Interviewer: The target is an acyl carrier protein from Cryobacterium: MNEQDARAAVHAAIGQVAPDVDTEDLVETSRLRQDLELDSLDFLRLIETISQATGVDVPERDYTQVSTVKGLVEYVAAHG

The starting binder is a nanobody: QVQLQESGGGLVQAGGSLRLSCVASGRTFGLNLVVWFRQAPGKERKFVAAINRRGTLFAESVKGRFTISRDNAKNTVHLQMNSLKPEDTAVYYCHSYESGTLEDYWGKGTQVTVSS

Predicted complex (target, then binder):
Amino acid sequence: MNEQDARAAVHAAIGQVAPDVDTEDLVETSRLRQDLELDSLDFLRLIETISQATGVDVPERDYTQVSTVKGLVEYVAAHG
Amino acid sequence: QVQLQESGGGLVQAGGSLRLSCVASGRTFGLNLVVWFRQAPGKERKFVAAINRRGTLFAESVKGRFTISRDNAKNTVHLQMNSLKPEDTAVYYCHSYESGTLEDYWGKGTQVTVSS
């Protein structure tokens, strides 16, 4: 899918998992755990939410590639 | 050093059930998050289910069929797998996150084979 659609899907998923996060203020380099304060279960919930919304699965070996908002958007765009 | 050992796998017919166990040994490692992954032949290792002190999470493909529970007195997490399908055939691994210096330690896993 194109990057704009991937970004929209990722921002929507972040809003579902962490409703206190203002997705309009997200910086693309934001780290999901450290900067958005997602714990490890929240991170897994985000990955599963994206899989349900986009059909893009992120296998465990690729978790390090999706540690930031940018990384996750790029992953979804490339595999979507 | 924390060691995780998976057990309870085996051969089962479709529609059957298995109960996997993940036992922590060594020093107390704090079960803040325990995650089950599975790896089917020729596939990447994928998330199945997770449990921490506040809740659980399941992959959509197993939701409603699998449950997960924790026995803190025994440092054990159980994955109850019901209504098994051939697509559930995989090696199942458990993983635990601890604060500090733990690396990604994976045991040998336990084989689950579901025949049609």
């Amino acid at each position: 899918m194109n990057e704009q659609d991937a970004r929209a899907a990722v921002h929507a998923a972040i809003g579902q998992v962490a409703p206190d996060v203002d997705t309009e203020d997200l910086v693309e380099t934001s780290r999901l755990r450290q900067d958005l304060e997602l714990d490890s279960l929240d991170f897994l919930r985000l990955i599963e939410t994206i899989s349900q919304a986009t059909g893009v699965d992120v296998p465990e070996r690729d978790y390090t590639q999706v540690s930031t908002v940018k990384g996750l958007v790029e992953y979804v765009a490339a595999h979507g | 050093q924390v060691q995780l050992q998976e057990s309870g796998g085996g051969l089962v017919q479709a529609g059957g059930s298995l109960r996997l166990s993940c036992v922590a040994s060594g020093r107390t490692f704090g079960l803040n998050l325990v995650v089950w992954f599975r790896q089917a032949p020729g596939k990447e290792r994928k998330f199945v289910a997770a449990i921490n002190r506040r809740g659980t999470l399941f992959a959509e493909s197993v939701k409603g069929r699998f449950t997960i529970s924790r026995d803190n007195a025994k440092n054990t997490v159980h994955l109850q797998m019901n209504s098994l399908k051939p697509e559930d055939t995989a090696v199942y691994y458990c993983h635990s996150y601890e604060s500090g210096t733990l690396e990604d330690y994976w045991g040998k896993g336990t084989q689950v084979t579901v025949s049609s």

Where do they meet?

Designer: On a largely helical face of the target. Binder L33, V35, F47, N52 and L57 gather around target S40, L41 and L44. Binder F37 and W106 lie against target E60, while binder E44, K46 and R54 form salt bridges with target R61, D57 and D39. Numbering runs sequentially along each chain, with no antibody scheme. All structures and binding outcomes here are computed, not measured.

Interviewer: We compare each design with the best so far, the baseline. Binder N52, in CDR2, rests on target L41. Does N52M leave binding intact?

Designer: No, it impairs predicted binding, and no reliable pose emerges. Methionine may be too long, or may lack a polar group the loop needs.

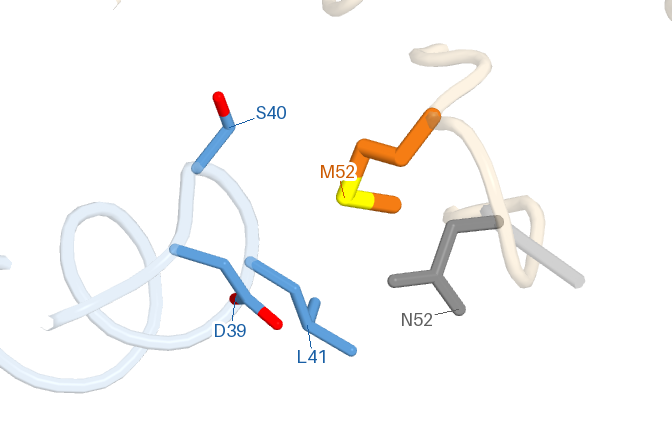
N52M near target D39, S40 and L41, with the old side chain gray, the new one orange and target residues blue. Each close-up shows one of several predicted models, with close polar atoms joined by dashes; the description keeps to bonds found in a majority of the models.

Interviewer: Binder A59 in CDR2 grazes target E48, and Y97 in CDR3 grazes target S40. Does A59P+Y97L enhance binding?

Designer: Yes, predicted binding improves, making this the baseline. P59 still only grazes E48, but L97 settles against target L44 and Y63. Leucine plausibly suits that hydrophobic patch, though proline could also help by stiffening its loop.

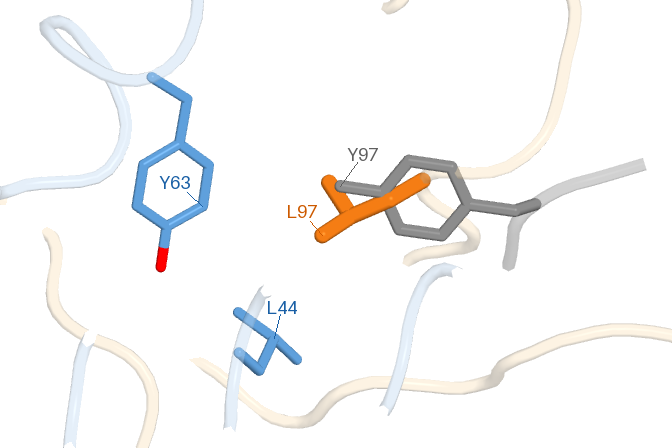
Y97L with target L44 and Y63, the old binder overlaid on the new pose.

Interviewer: Binder P59 skims target E48, and E98 hydrogen-bonds to target S40. Would dropping P59G+E98N mean missing a better binder?

Designer: No, predicted binding falls sharply, with no dependable pose. Glycine may loosen the backbone, or the shorter asparagine may miss S40.

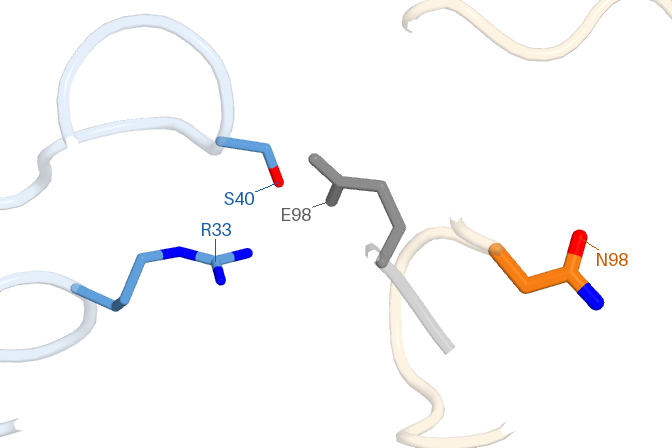
E98N near target R33 and S40.

Interviewer: Binder L57, in CDR2, lies against target L41, L44 and R45. Should L57V be avoided?

Designer: No, it boosts predicted binding and joins the baseline. Valine keeps all three partners, so the contacts don't explain the gain. Perhaps a compact hydrophobic side chain fits more comfortably.

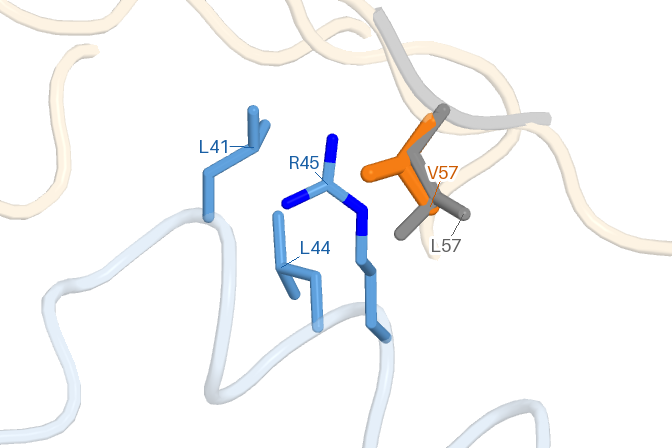
L57V with target L41, L44 and R45.

Interviewer: Binder T56 brushes target L41 and R45, and P59 brushes target E48. Does binding survive T56D+P59N intact?

Designer: No, it weakens in the prediction. D56 makes a backbone hydrogen bond to target R45 and N59 still brushes E48, but binder V57 comes off target L44. The new bond may not repay that lost packing.

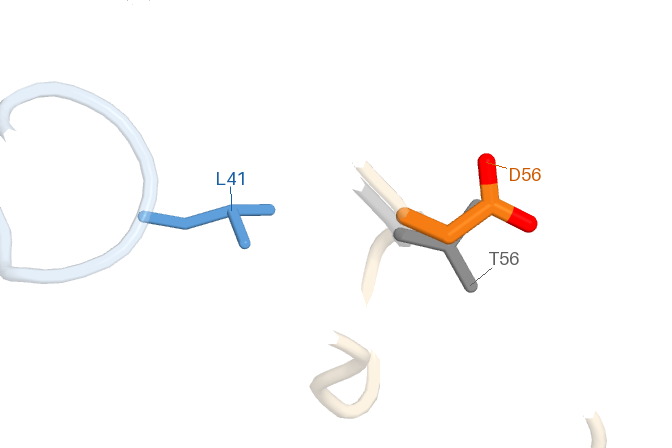
T56D beside target L41.

Interviewer: Binder V57 sits on target L41, L44 and R45, while L97 in this baseline's model just grazes target R33. Is binding enhanced by V57L+L97F?

Designer: No, predicted binding is diminished. L57 keeps the same partners, and F97 finds no lasting contact. The return to leucine at 57 could explain the decline, so phenylalanine's share is unclear.

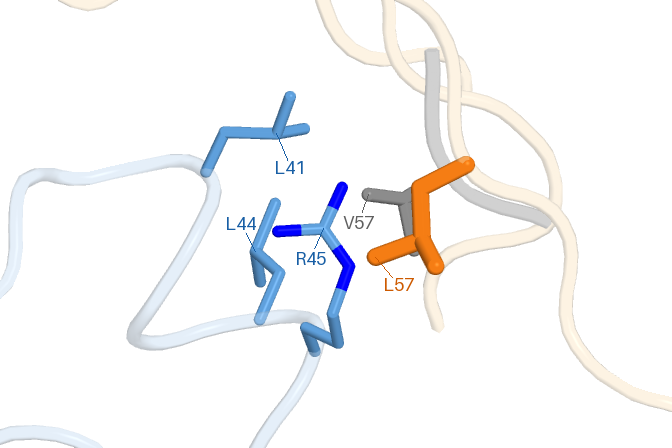
V57L with target L41, L44 and R45.

Interviewer: Binder N52 leans on target L41, and E98 now only skims target S40. I'm tempted to drop N52V+E98L. Would I miss a better binder?

Designer: No, drop it; predicted binding plunges and the pose becomes uncertain. Both swaps replace polar groups with hydrophobic ones, possibly costing hydrogen bonds, but their effects can't be separated.

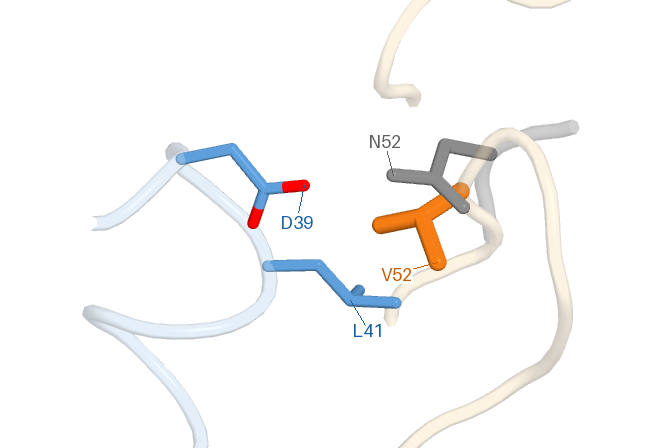
N52V near target D39 and L41, overlaid on the earlier pose.

Interviewer: Back to binder V57, against target L41, L44 and R45. Should V57T be avoided?

Designer: Yes, predicted binding drops steeply. Threonine keeps L41 and R45 but loses L44. It is nearly valine's shape, with a hydroxyl replacing a methyl, so this spot probably needs a nonpolar surface.

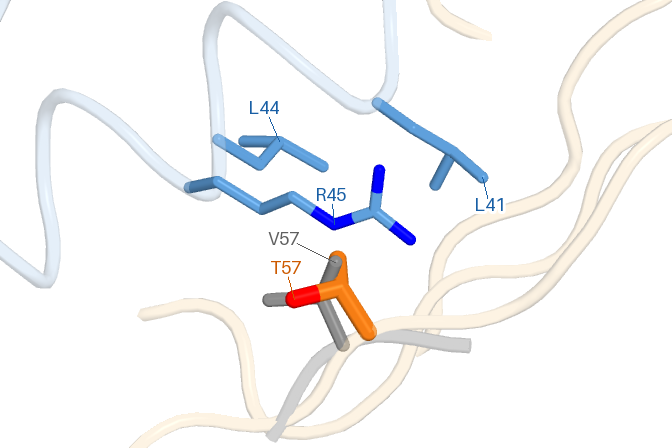
V57T with target L41, L44 and R45.

Interviewer: Binder L33 in CDR1 covers target S40 and L41, while G100 in CDR3 has no stable partner. Does L33I+G100Y leave binding intact?

Designer: Yes, and it improves predicted binding, so both enter the baseline. I33 keeps the same partners, and Y100 reaches target F43. Added aromatic packing is a likely reason, although isoleucine may contribute.

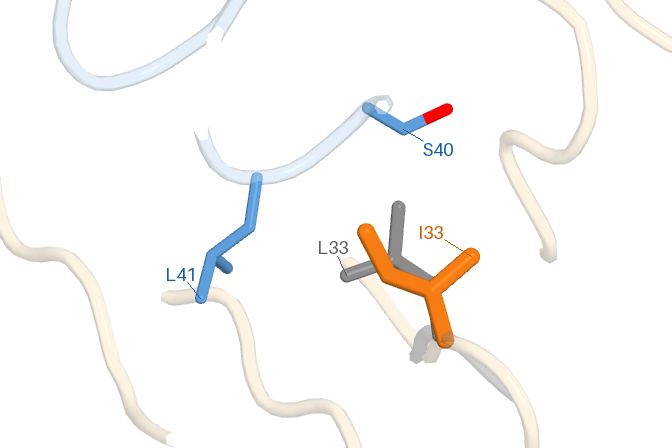
L33I with target S40 and L41.

Interviewer: Binder P59 grazes target E48, and Y100 rests on target F43. Does P59A+Y100K enhance binding?

Designer: No, predicted binding is greatly diminished. A59 still grazes E48, but K100 has no steady partner. Binder T56 gains a backbone hydrogen bond to target R45, yet binder F47 loses target I47, and L97 loses target S40 and L44. Removing the ring or the proline may unsettle the wider interface.

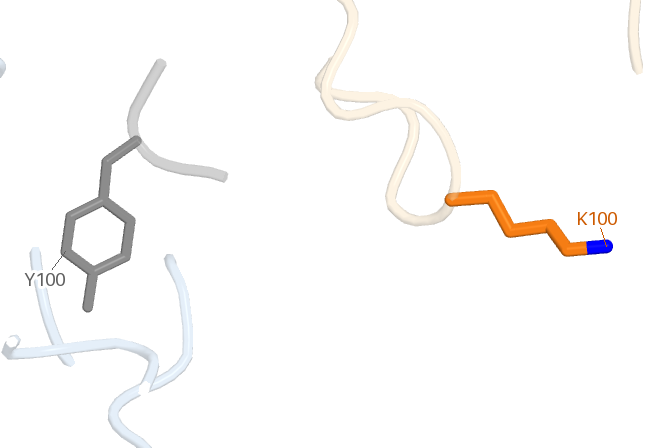
Y100K, with the old binder overlaid on the new pose.

Interviewer: Binder G55, in CDR2, lightly touches target L41. Would skipping G55P mean missing a better binder?

Designer: No, predicted binding declines steeply. Proline presses on L41, and binder K46 and Y100 add packing on target D57 and S40, respectively. But binder N52 leaves L41, and R54 loses its salt bridge to target D39. The loop may need a backbone shape that glycine allows and proline forbids.

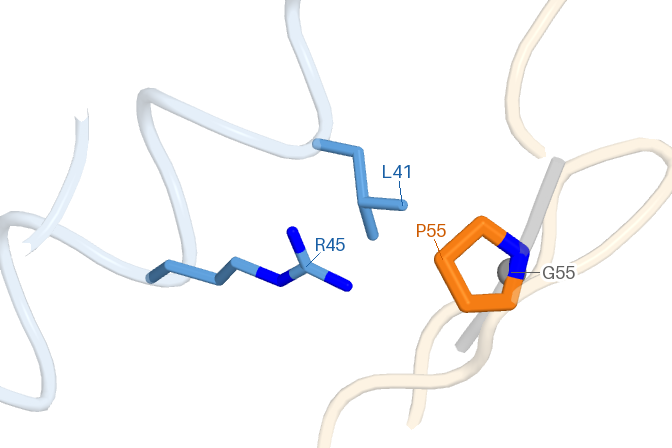
G55P near target L41 and R45.

Interviewer: Binder I33 contacts target S40 and L41. L97 nestles against target S40, L44 and Y63, with a backbone hydrogen bond to S40. Should I33K+L97H be avoided?

Designer: Yes, predicted binding drops heavily, leaving no trustworthy pose. Charged or polar groups probably sit poorly against these mostly hydrophobic neighbors, though either swap could be responsible.

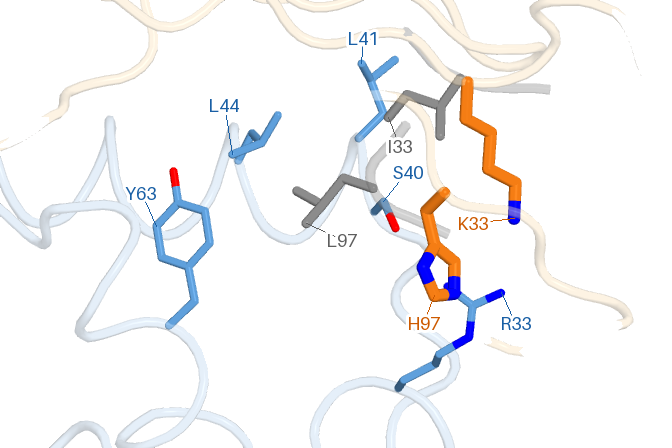
I33K+L97H near target R33, S40, L41, L44 and Y63, overlaid on the earlier pose.

Interviewer: Binder L102, in CDR3, makes no persistent target contact. Does L102I leave binding intact?

Designer: Yes, predicted binding improves, and this becomes the baseline. I102 lies against target E60. Binder Y100 gains packing on target S40 and a hydrogen bond to target R33's backbone, while binder T101 meets target T64. Isoleucine's branching near the backbone may help position the whole loop.

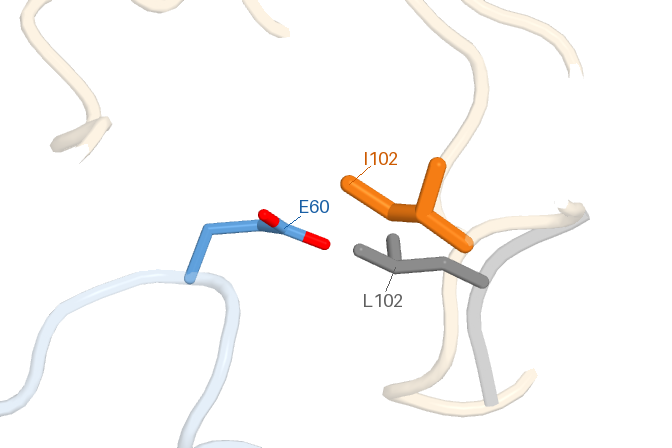
L102I beside target E60.

Interviewer: Binder N52 rests on target L41, and G55 skims it. Is binding enhanced by N52Q+G55P?

Designer: No, it is predicted to be much weaker. P55 packs against L41, but Q52 only brushes target D39 and L41. Binder Y100 loses target S67 and its bond to R33, and T101 leaves target T64. G55P was already costly alone, so glutamine's role is uncertain.

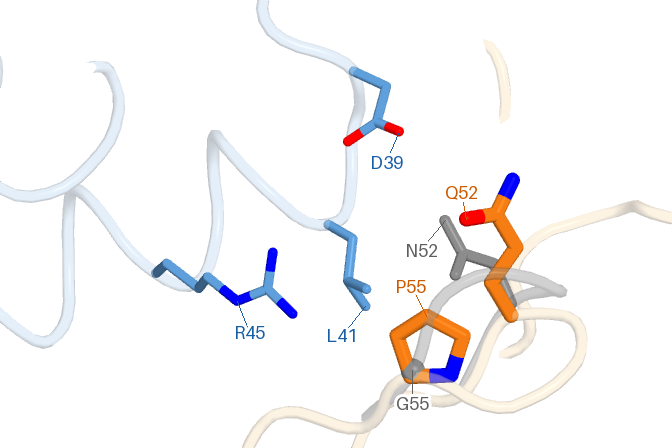
N52Q+G55P near target D39, L41 and R45.

Interviewer: Binder F58 grazes target E48, and I102 lies on target E60. If I drop F58Y+I102L, do I miss a better binder?

Designer: No, predicted binding declines. Y58 still grazes E48 and L102 also reaches E60, but binder Y100 loses target S67. That fits the idea that isoleucine helps through loop shape, though F58Y may share the cost.

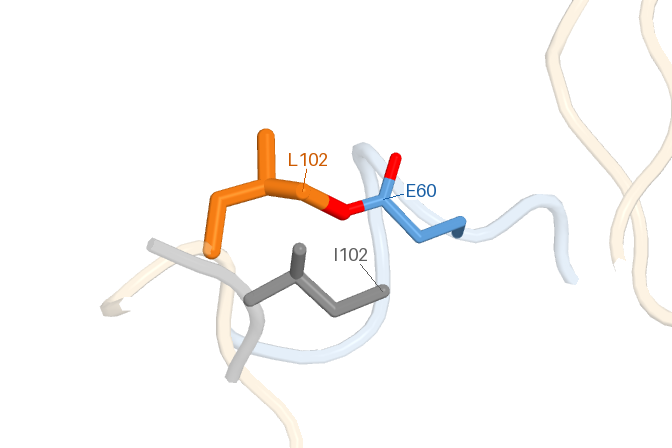
I102L beside target E60.

Interviewer: Binder N32, in CDR1, has no steady partner, and F58 skims target E48. Should N32K+F58Y be avoided?

Designer: Yes, predicted binding drops. K32 finds no partner either, and Y58 still skims E48, so the contacts offer no explanation.

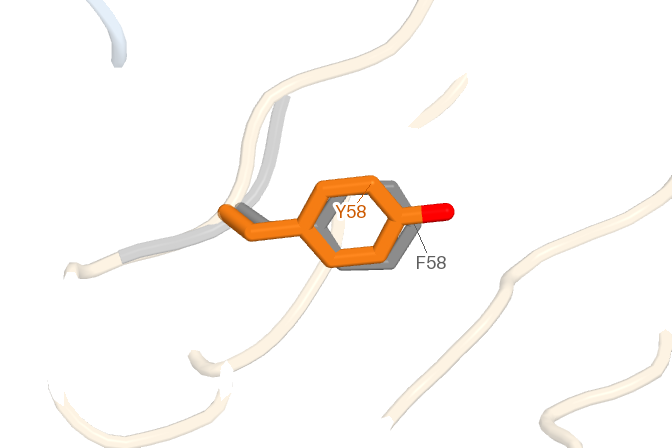
F58Y on the binder.

Interviewer: Which design comes out best overall?

Designer: The one carrying L33I+L57V+A59P+Y97L+G100Y+L102I. It has a confidently modelled interface and is predicted to bind far better than the start: QVQLQESGGGLVQAGGSLRLSCVASGRTFGLNIVVWFRQAPGKERKFVAAINRRGTVFPESVKGRFTISRDNAKNTVHLQMNSLKPEDTAVYYCHSLESYTIEDYWGKGTQVTVSS

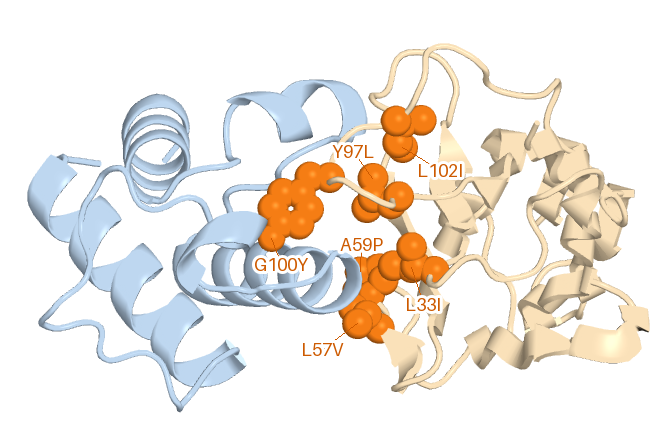
The whole final complex, target pale blue and binder pale orange, with side chains that differ from the start as orange spheres.

Interviewer: So what does this target want from a binder?

Designer: The predictions favor nonpolar side chains around target L41, L44 and Y63: binder I33, V57 and L97, backed by framework V35, F37 and F47. They favor tyrosine at binder 100, packing on target F43 and hydrogen-bonding to the backbone of target R33 and L38, and isoleucine at 102. Of these, only the swaps at 57 and 102 show a benefit on their own.

Around that core, the model keeps salt bridges from binder E44, R45, K46 and R54 to target R61, E60, D57 and D39, respectively, with R54 also reaching D42. The predictions support retaining binder N52, G55, P59 and E98, though the last two change only in paired swaps. They disfavor threonine at 57, proline at 55 and, less certainly, lysine at 33 or 100 and histidine at 97. A new contact is a poor trade when it costs established ones.